# Nanobody variants against a Luteibacter DUF465 domain-containing protein

The starting design is a nanobody that sets its CDR loops against the helices and N-terminal loop of a DUF465 domain-containing protein from Luteibacter. All structures and outcomes here come from computation rather than measurement.

Target sequence: MFENQQRDDVEKFIHADAEIRRLYFRHKELDSKLEDAGRGCLALGDEALTQMKREKLQAKEQLQRMWETWQKSRH

Starting design: QLQLVESGGGLVQAGGSMRLSCAASGTFYLDDMGWHRQAPGKQRELVAKIRNGRTIYDDSVKGRFTISRDNTKNTVYLQMNSLKVEDTAVYYCAAKAFLYDEYSYWGQGTQVTVSS

Predicted complex (target, then binder):
Amino acid sequence: MFENQQRDDVEKFIHADAEIRRLYFRHKELDSKLEDAGRGCLALGDEALTQMKREKLQAKEQLQRMWETWQKSRH
Amino acid sequence: QLQLVESGGGLVQAGGSMRLSCAASGTFYLDDMGWHRQAPGKQRELVAKIRNGRTIYDDSVKGRFTISRDNTKNTVYLQMNSLKVEDTAVYYCAAKAFLYDEYSYWGQGTQVTVSS
């Protein structure tokens, strides 16, 4: 869904709504932590790892729904 | 379709310098851009990347390599100084799309050969 998206469109989307910004930055935070854990730079227990993966997926799914709605209403 | 094109590779003597460039086609939004390398018989490994304006380097290249990015052109550069024979590898540009979980885009690679 997000592949090959134009820079201007993505930037407008991120700035369109506070909840979009919250989810976007939370997703980036979780992505960074999960990458560090996979490289051995951050120690996480199995439950914490699973919860972070779940939360990251939920944020991405919500952003995808908001993106689709925003795309249909673009100004 | 997004394409990554590397340039700048070649042959260089140990102690020398080389600059690699990678341009992404169009004006697509990319979260991360960076460089990986693969030496013969080895797995591909991270060299350097830029994430959210922060640079990350493999320990083996810190102080010798510098990554930079021009976000307005979707171009990333790798300045390699004090090159060693062990830096010999195919260097790949890689990028992640907006909110993508894994590196989705890879260049074809450019050979860097460091002779003693």

Numbering is sequential along each chain. In the binder's CDR1, Thr27 and Tyr29 pair with the target's backbone, while Asp31 meets target Tyr24 and Lys28. In CDR2, Lys49 and Arg51 form salt bridges with target Glu35. In CDR3, Phe98 and Leu99 rest on a largely hydrophobic surface, and Asp101 pairs with target Lys56 and Lys60.

Every swap is made in the binder, on the best design so far, called the parent.

## Step 1. Asn52Asp and Leu99Trp

The Asn52Asp, Leu99Trp variant is predicted to show weaker binding than the parent, which is kept. Binder Asn52 originally hydrogen-bonds to target Lys28, and Leu99 nestles among target Phe2, Tyr24, His27 and Leu63. The variant cannot be placed reliably; tryptophan may fit the leucine site poorly, but either swap could be responsible.

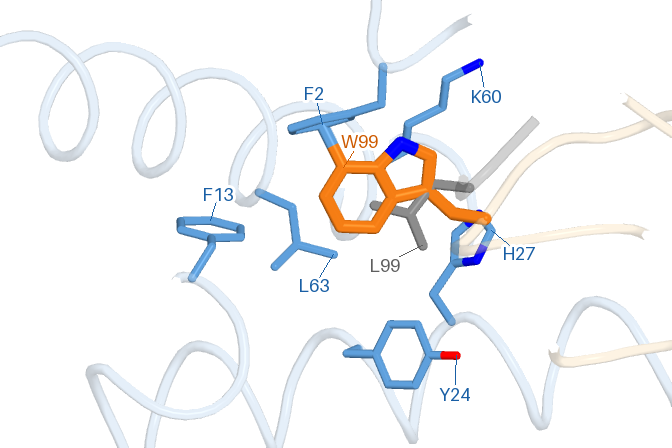
Leu99Trp beside target Phe2, Tyr24, His27 and Leu63, with the old side chain gray, the new one orange and target residues blue. Throughout, dashed lines are the polar contacts of just the one model drawn; the text goes by what most predictions agree on, which may be fewer bonds.

## Step 2. Thr27Tyr and Arg51Tyr

As modelled, Thr27Tyr with Arg51Tyr appears neutral, so the parent stays. Binder Tyr27 keeps the backbone hydrogen bond to target Arg7 but loses the bond to target Gln6. Binder Tyr51 trades salt bridges with target Asp31 and Glu35 for packing against target Lys28. A new salt bridge from binder Asp32 to that lysine may help offset the losses.

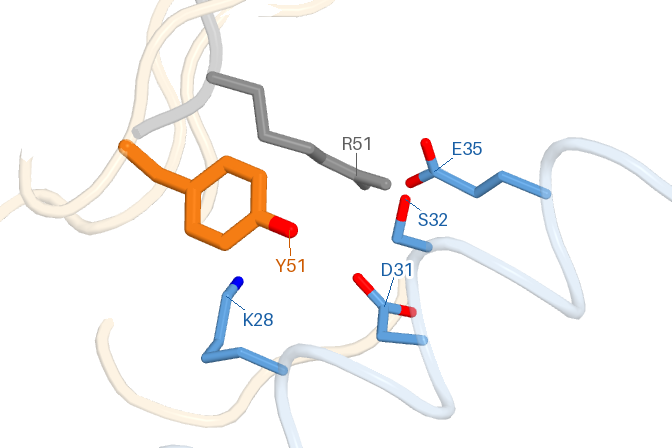
Arg51Tyr with target Lys28, Asp31, Ser32 and Glu35.

## Step 3. Tyr29Phe and Asn52Asp

Given Tyr29Phe and Asn52Asp, the variant is expected to roughly equal the parent and is not adopted. Phenylalanine lacks the hydroxyl that probably links binder Tyr29 to target Tyr24, and aspartate replaces the binder asparagine facing target Lys28. With no dependable pose, contacts cannot explain the tie, though it shifts suspicion in step 1 toward Leu99Trp.

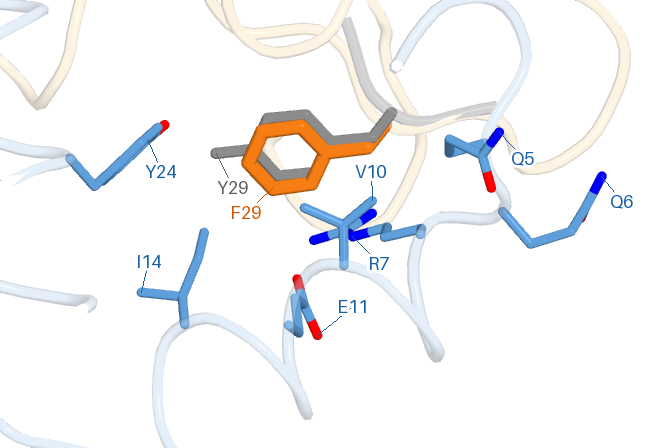
Tyr29Phe among target Gln5, Arg7, Val10 and Tyr24.

## Step 4. Phe28His and Asp101Glu

For Phe28His with Asp101Glu, predicted binding is flat, and the parent stands. Binder His28 still leans on target Asn4 but leaves target Gln6. Binder Glu101 pairs with target Lys60 alone, and binder Asp31 loses its salt bridge to target Lys28. Together these changes seem tolerated.

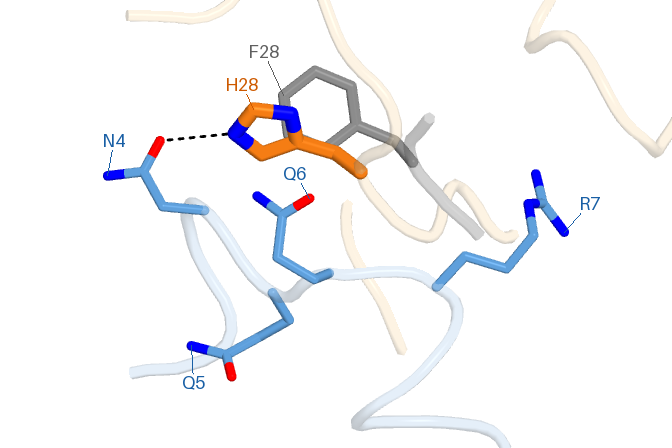
Phe28His alongside target Asn4, Gln5, Gln6 and Arg7.

## Step 5. Phe28Tyr and Asn52Gly

With Phe28Tyr and Asn52Gly, the nanobody is modelled to bind about as tightly as the parent, which remains. Binder Tyr28, like histidine, touches target Asn4 but no longer target Gln6. Binder Gly52 gives up the hydrogen bond to target Lys28, suggesting that this bond is dispensable.

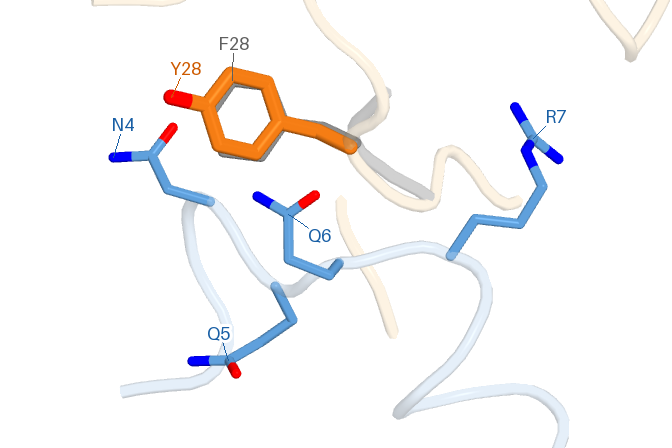
Phe28Tyr alongside target Asn4, Gln5, Gln6 and Arg7.

## Step 6. Thr27Ser and Leu99Pro

Thr27Ser with Leu99Pro is predicted to reduce binding and is dropped. No reliable pose emerges. Serine keeps a hydroxyl where binder Thr27 bonds to target Gln6, so proline is the likelier cause: it constrains the backbone and lacks leucine's reach toward target Phe2 and Leu63.

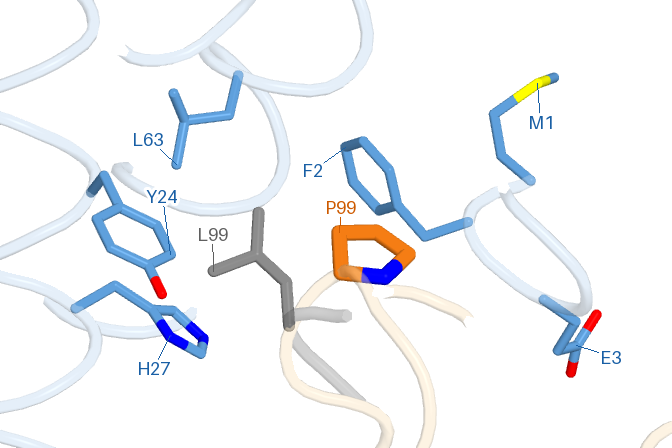
Leu99Pro laid onto the parent's pose, near target Phe2, Tyr24, His27 and Leu63.

## Step 7. Leu99Arg and Tyr105Arg

The Leu99Arg, Tyr105Arg variant is expected to show weaker binding than the parent and is set aside. Its placement is uncertain. Binder Tyr105 only grazes target Glu3 and Asn4, whereas binder Leu99 is well packed, so the cost plausibly comes from putting a charge in leucine's hydrophobic site.

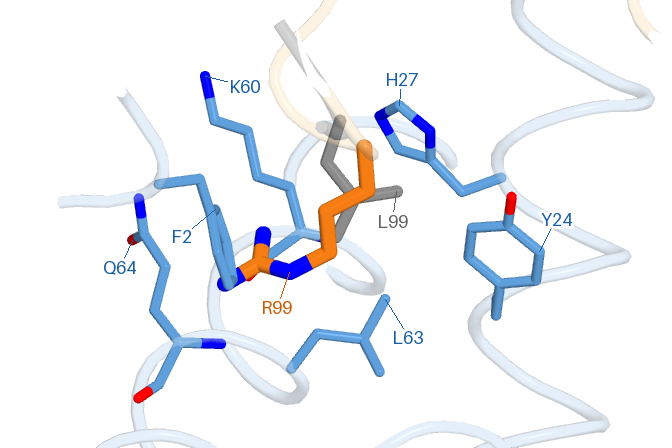
Leu99Arg laid onto the parent's pose, near target Phe2, Tyr24, Lys60 and Leu63.

## Step 8. Thr27Glu and Leu99Asn

As computed, Thr27Glu with Leu99Asn appears to compromise binding, and the parent stays. The pose is unresolved, leaving the fate of the bond to target Gln6 unknown. Asparagine is near leucine in size but polar, which suggests that binder position 99 needs hydrophobic character as well as fit.

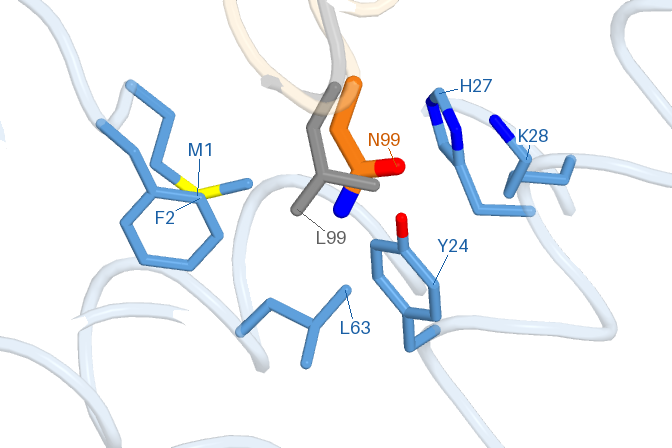
Leu99Asn among target Phe2, Tyr24, His27 and Leu63.

## Step 9. Ile56Thr and Tyr103Trp

Given Ile56Thr and Tyr103Trp, the variant is expected to surpass the parent and takes its place. Binder Tyr103 has no steady partner, but Trp103 hydrogen-bonds to target Glu35, probably through its ring NH. Binder position 56 stays peripheral, now brushing target Asp36 as well as Arg39. Elsewhere, binder Asp31 gains packing against target Tyr24 and Lys28, while binder Arg51 loses its salt bridges. The new hydrogen bond may contribute, though neither swap is tested alone.

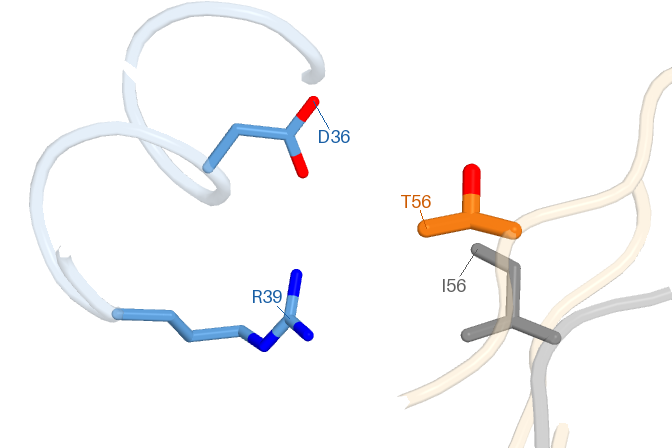
Ile56Thr near target Asp36 and Arg39.

## Step 10. Phe28Trp and Asp31Leu

With Phe28Trp and Asp31Leu, the nanobody is modelled to bind far less tightly, and neither swap is kept. No trustworthy pose is available. Leucine cannot reproduce binder Asp31's hydrogen bond to target Tyr24 or its salt bridge to target Lys28. That loss is a plausible cause, although the bulk of binder Trp28 may also matter.

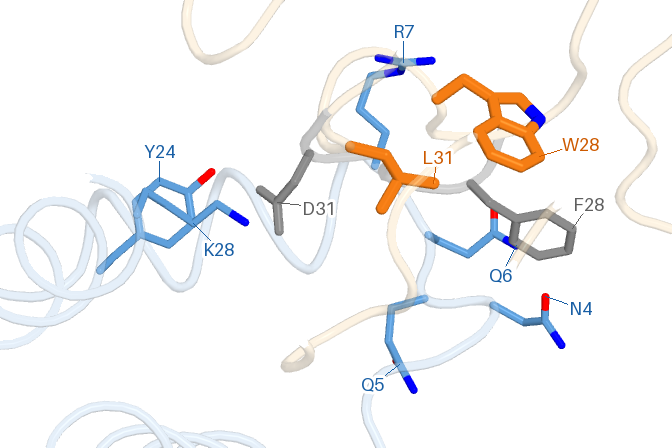
Phe28Trp and Asp31Leu laid onto the parent's pose, near target Asn4, Gln6, Tyr24 and Lys28.

## Step 11. Arg51Gln and Tyr100Gly

For Arg51Gln with Tyr100Gly, predicted binding is up, and this variant becomes the parent. Binder Gln51 keeps arginine's packing against target Lys28 and the hydrogen bond to its backbone, without placing a positive charge beside it. Binder Gly100 gives up packing against target Glu3, while the backbone of neighbouring Leu99 gains a hydrogen bond to target Lys60. Reduced repulsion and a more pliable loop could both help.

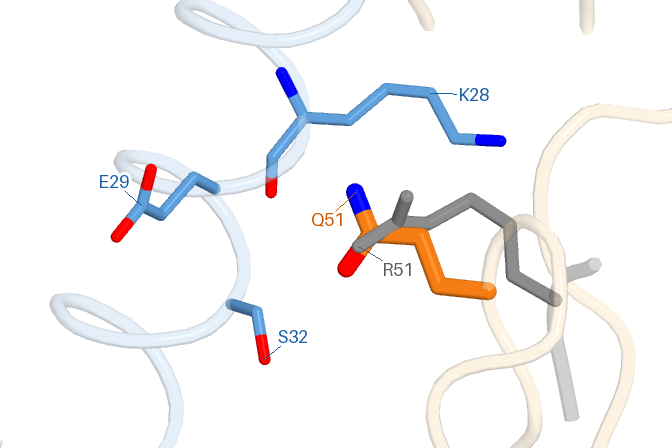
Arg51Gln with target Lys28, Glu29 and Ser32.

## Step 12. Phe28Thr and Asp31Tyr

Phe28Thr with Asp31Tyr is predicted to reduce binding sharply and is dropped. The variant has no reliable placement. Tyrosine may crowd the site where binder Asp31 meets target Tyr24 and Lys28, but binder position 28 also loses its ring, so the effects cannot be separated.

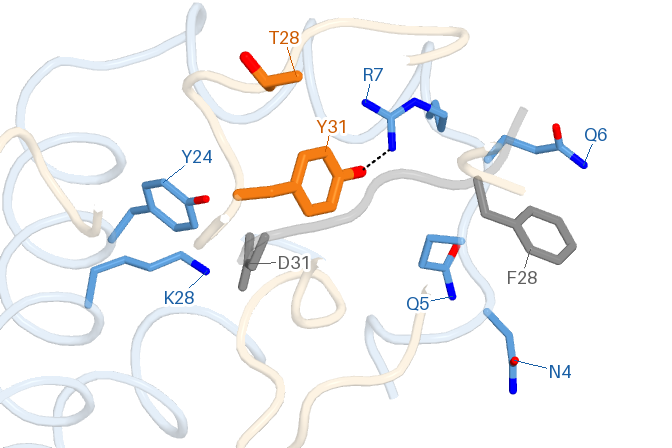
Asp31Tyr and Phe28Thr with target Asn4, Gln6, Tyr24 and Lys28.

## Step 13. Thr27Tyr and Asp101Lys

The Thr27Tyr, Asp101Lys variant is predicted to show far weaker binding than the parent, which stands. Binder Tyr27 again loses the bond to target Gln6. Binder Lys101 forfeits the salt bridge to target Lys56, and binder Phe98 loses contact with target Trp67. Because Thr27Tyr belongs to a neutral pair in step 2, the charge reversal is the stronger suspect.

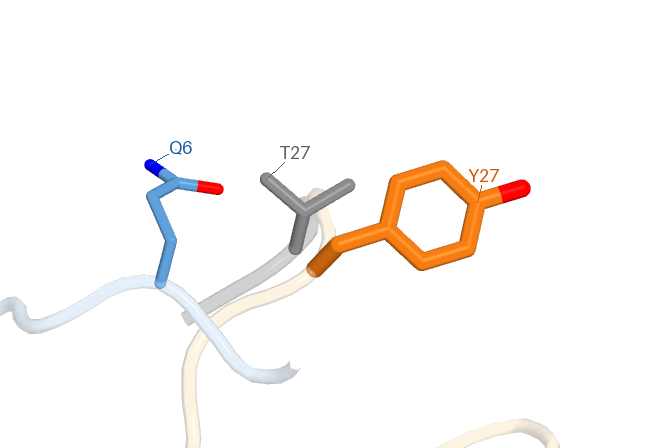
Thr27Tyr beside target Gln6.

## Step 14. Asp31Glu and Leu99Glu

As modelled, Asp31Glu with Leu99Glu appears to compromise binding severely, and the parent stays. The new contacts are unknown because the pose is uncertain. Binder Glu99 would bring a charge to the hydrophobic surface around target Phe2 and Leu63, while binder Glu31 keeps its charge but may overreach target Tyr24.

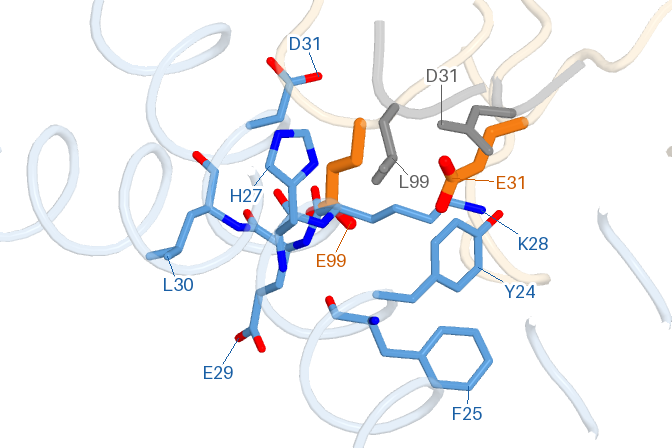
Leu99Glu and Asp31Glu laid onto the parent's pose, near target Tyr24, His27 and Lys28.

## Step 15. Gln51Phe and Asn52Trp

Given Gln51Phe and Asn52Trp, the variant is expected to surpass the parent by a wide margin and replaces it. Binder Phe51 gives up glutamine's hydrogen bond to the backbone of target Lys28 but extends its packing from that lysine to target Tyr24 and Phe25. Binder Trp52 lies against target Phe25, like the asparagine before it, with a larger surface to offer. Together the rings probably bury more of this aromatic patch, which binder Tyr51 does not engage in step 2.

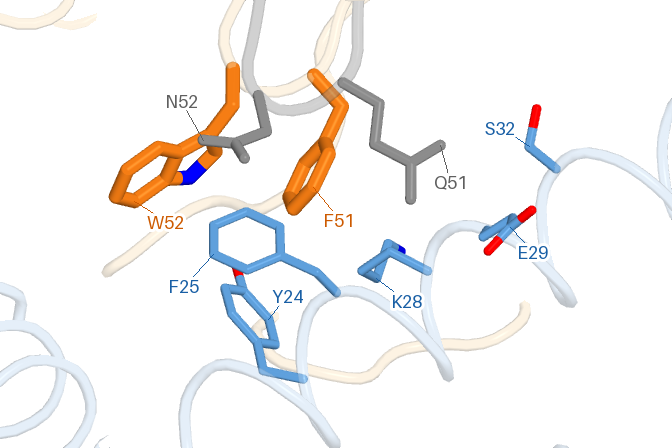
Gln51Phe and Asn52Trp with target Tyr24, Phe25 and Lys28.

## Step 16. Asp32Ser and Phe51Ala

For Asp32Ser with Phe51Ala, predicted binding is down, and the parent remains. Neither new side chain holds a steady contact, so binder Asp32's salt bridge to target Lys28 disappears along with the phenylalanine's packing. Binder Trp52 now reaches target Tyr24, apparently without making up the difference.

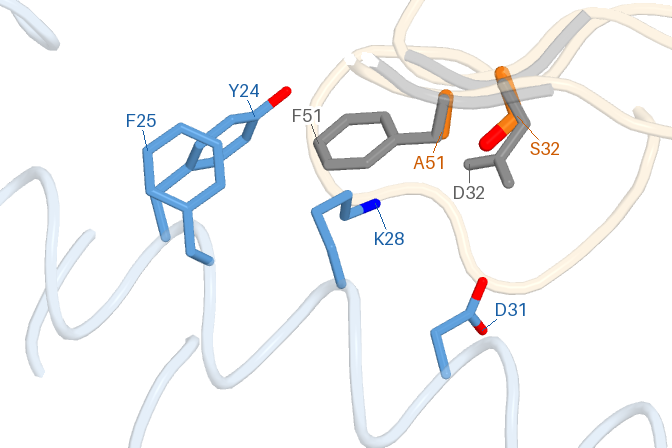
Phe51Ala and Asp32Ser with target Tyr24, Phe25, Lys28 and Asp31.

## Step 17. Gly26Asp and Trp103Asn

With Gly26Asp and Trp103Asn, the nanobody is modelled to bind less tightly, and neither swap is kept. Binder Asp26 loses glycine's backbone hydrogen bond to target Arg7 and only skims target Gln6. The shorter binder Asn103 loses the bond to target Glu35. Either loss could explain the decline.

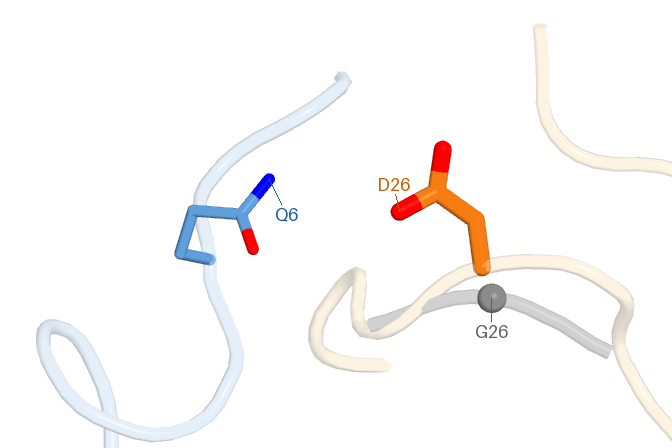
Gly26Asp beside target Gln6.

## Step 18. Phe51Trp and Asp101Lys

Phe51Trp with Asp101Lys is predicted to reduce binding and is dropped. Binder Trp51 preserves phenylalanine's packing and adds a hydrogen bond to target Tyr24. Binder Lys101 again loses the salt bridge to target Lys56, which, as in step 13, points toward the charge reversal.

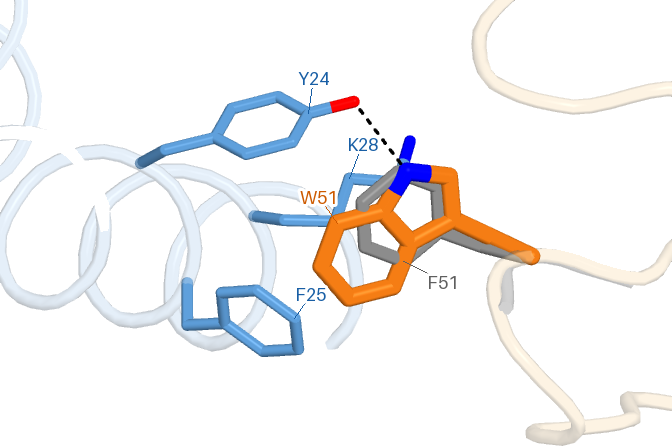
Phe51Trp with target Tyr24, Phe25 and Lys28.

## Step 19. Asp32Tyr and Lys96Arg

The Asp32Tyr, Lys96Arg variant is expected to show weaker binding than the parent, which is kept. Binder Arg96 retains lysine's salt bridges to target Asp31 and Glu35. Binder Tyr32 rests against target Lys28 and hydrogen-bonds to target Ser32, but cannot pair with the lysine's charge. That missing salt bridge may outweigh the added contacts, though the structure does not settle the question.

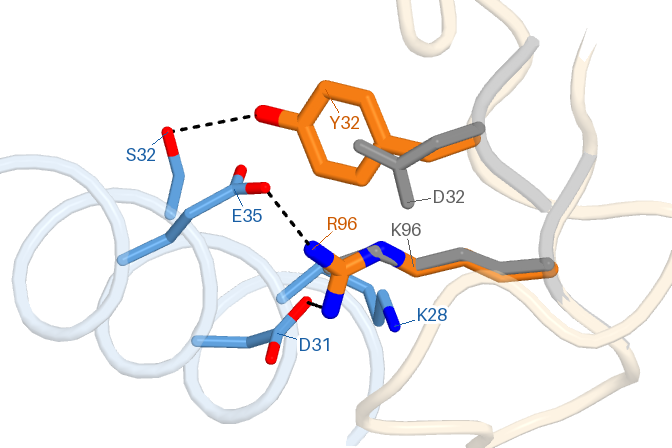
Lys96Arg and Asp32Tyr with target Lys28, Asp31, Ser32 and Glu35.

## The final design and what the target favors

The best design overall comes from step 15 and carries Arg51Phe, Asn52Trp, Ile56Thr, Tyr100Gly and Tyr103Trp. It is predicted to bind far better than the start, with a confidently modelled interface.

Final design: QLQLVESGGGLVQAGGSMRLSCAASGTFYLDDMGWHRQAPGKQRELVAKIFWGRTTYDDSVKGRFTISRDNTKNTVYLQMNSLKVEDTAVYYCAAKAFLGDEWSYWGQGTQVTVSS

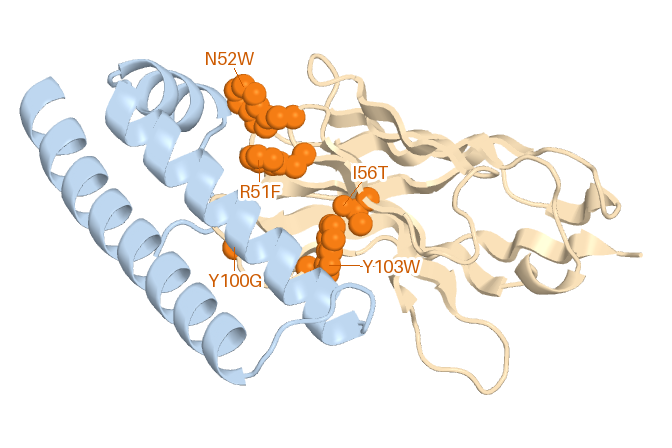
The whole final complex, with the target pale blue, the binder pale orange and side chains that differ from the start as orange spheres.

The predictions favor a hydrophobic core with polar contacts around it, although the paired swaps make each positional preference an inference. Binder Phe98, never varied, and Leu99 cover the surface around target Phe2, Tyr24 and Leu63. Binder Phe51 and Trp52 together cover target Tyr24 and Phe25. Binder Gly26, Thr27 and Tyr29 hold the target's N-terminal stretch through backbone hydrogen bonds, while binder position 28 accepts phenylalanine, tyrosine or histidine.

Around this core, the predictions favor aspartates at binder positions 31 and 32 facing target Lys28, and an acid at binder position 101 near target Lys56 and Lys60. Binder Lys49, Lys96 and Trp103 supply positive charges and a hydrogen-bond donor for target Glu35. The changes to avoid, by these predictions, are replacing binder Leu99 with a bulky, polar or charged residue or proline, replacing binder Asp31 or Asp32, and putting a positive charge at binder position 101.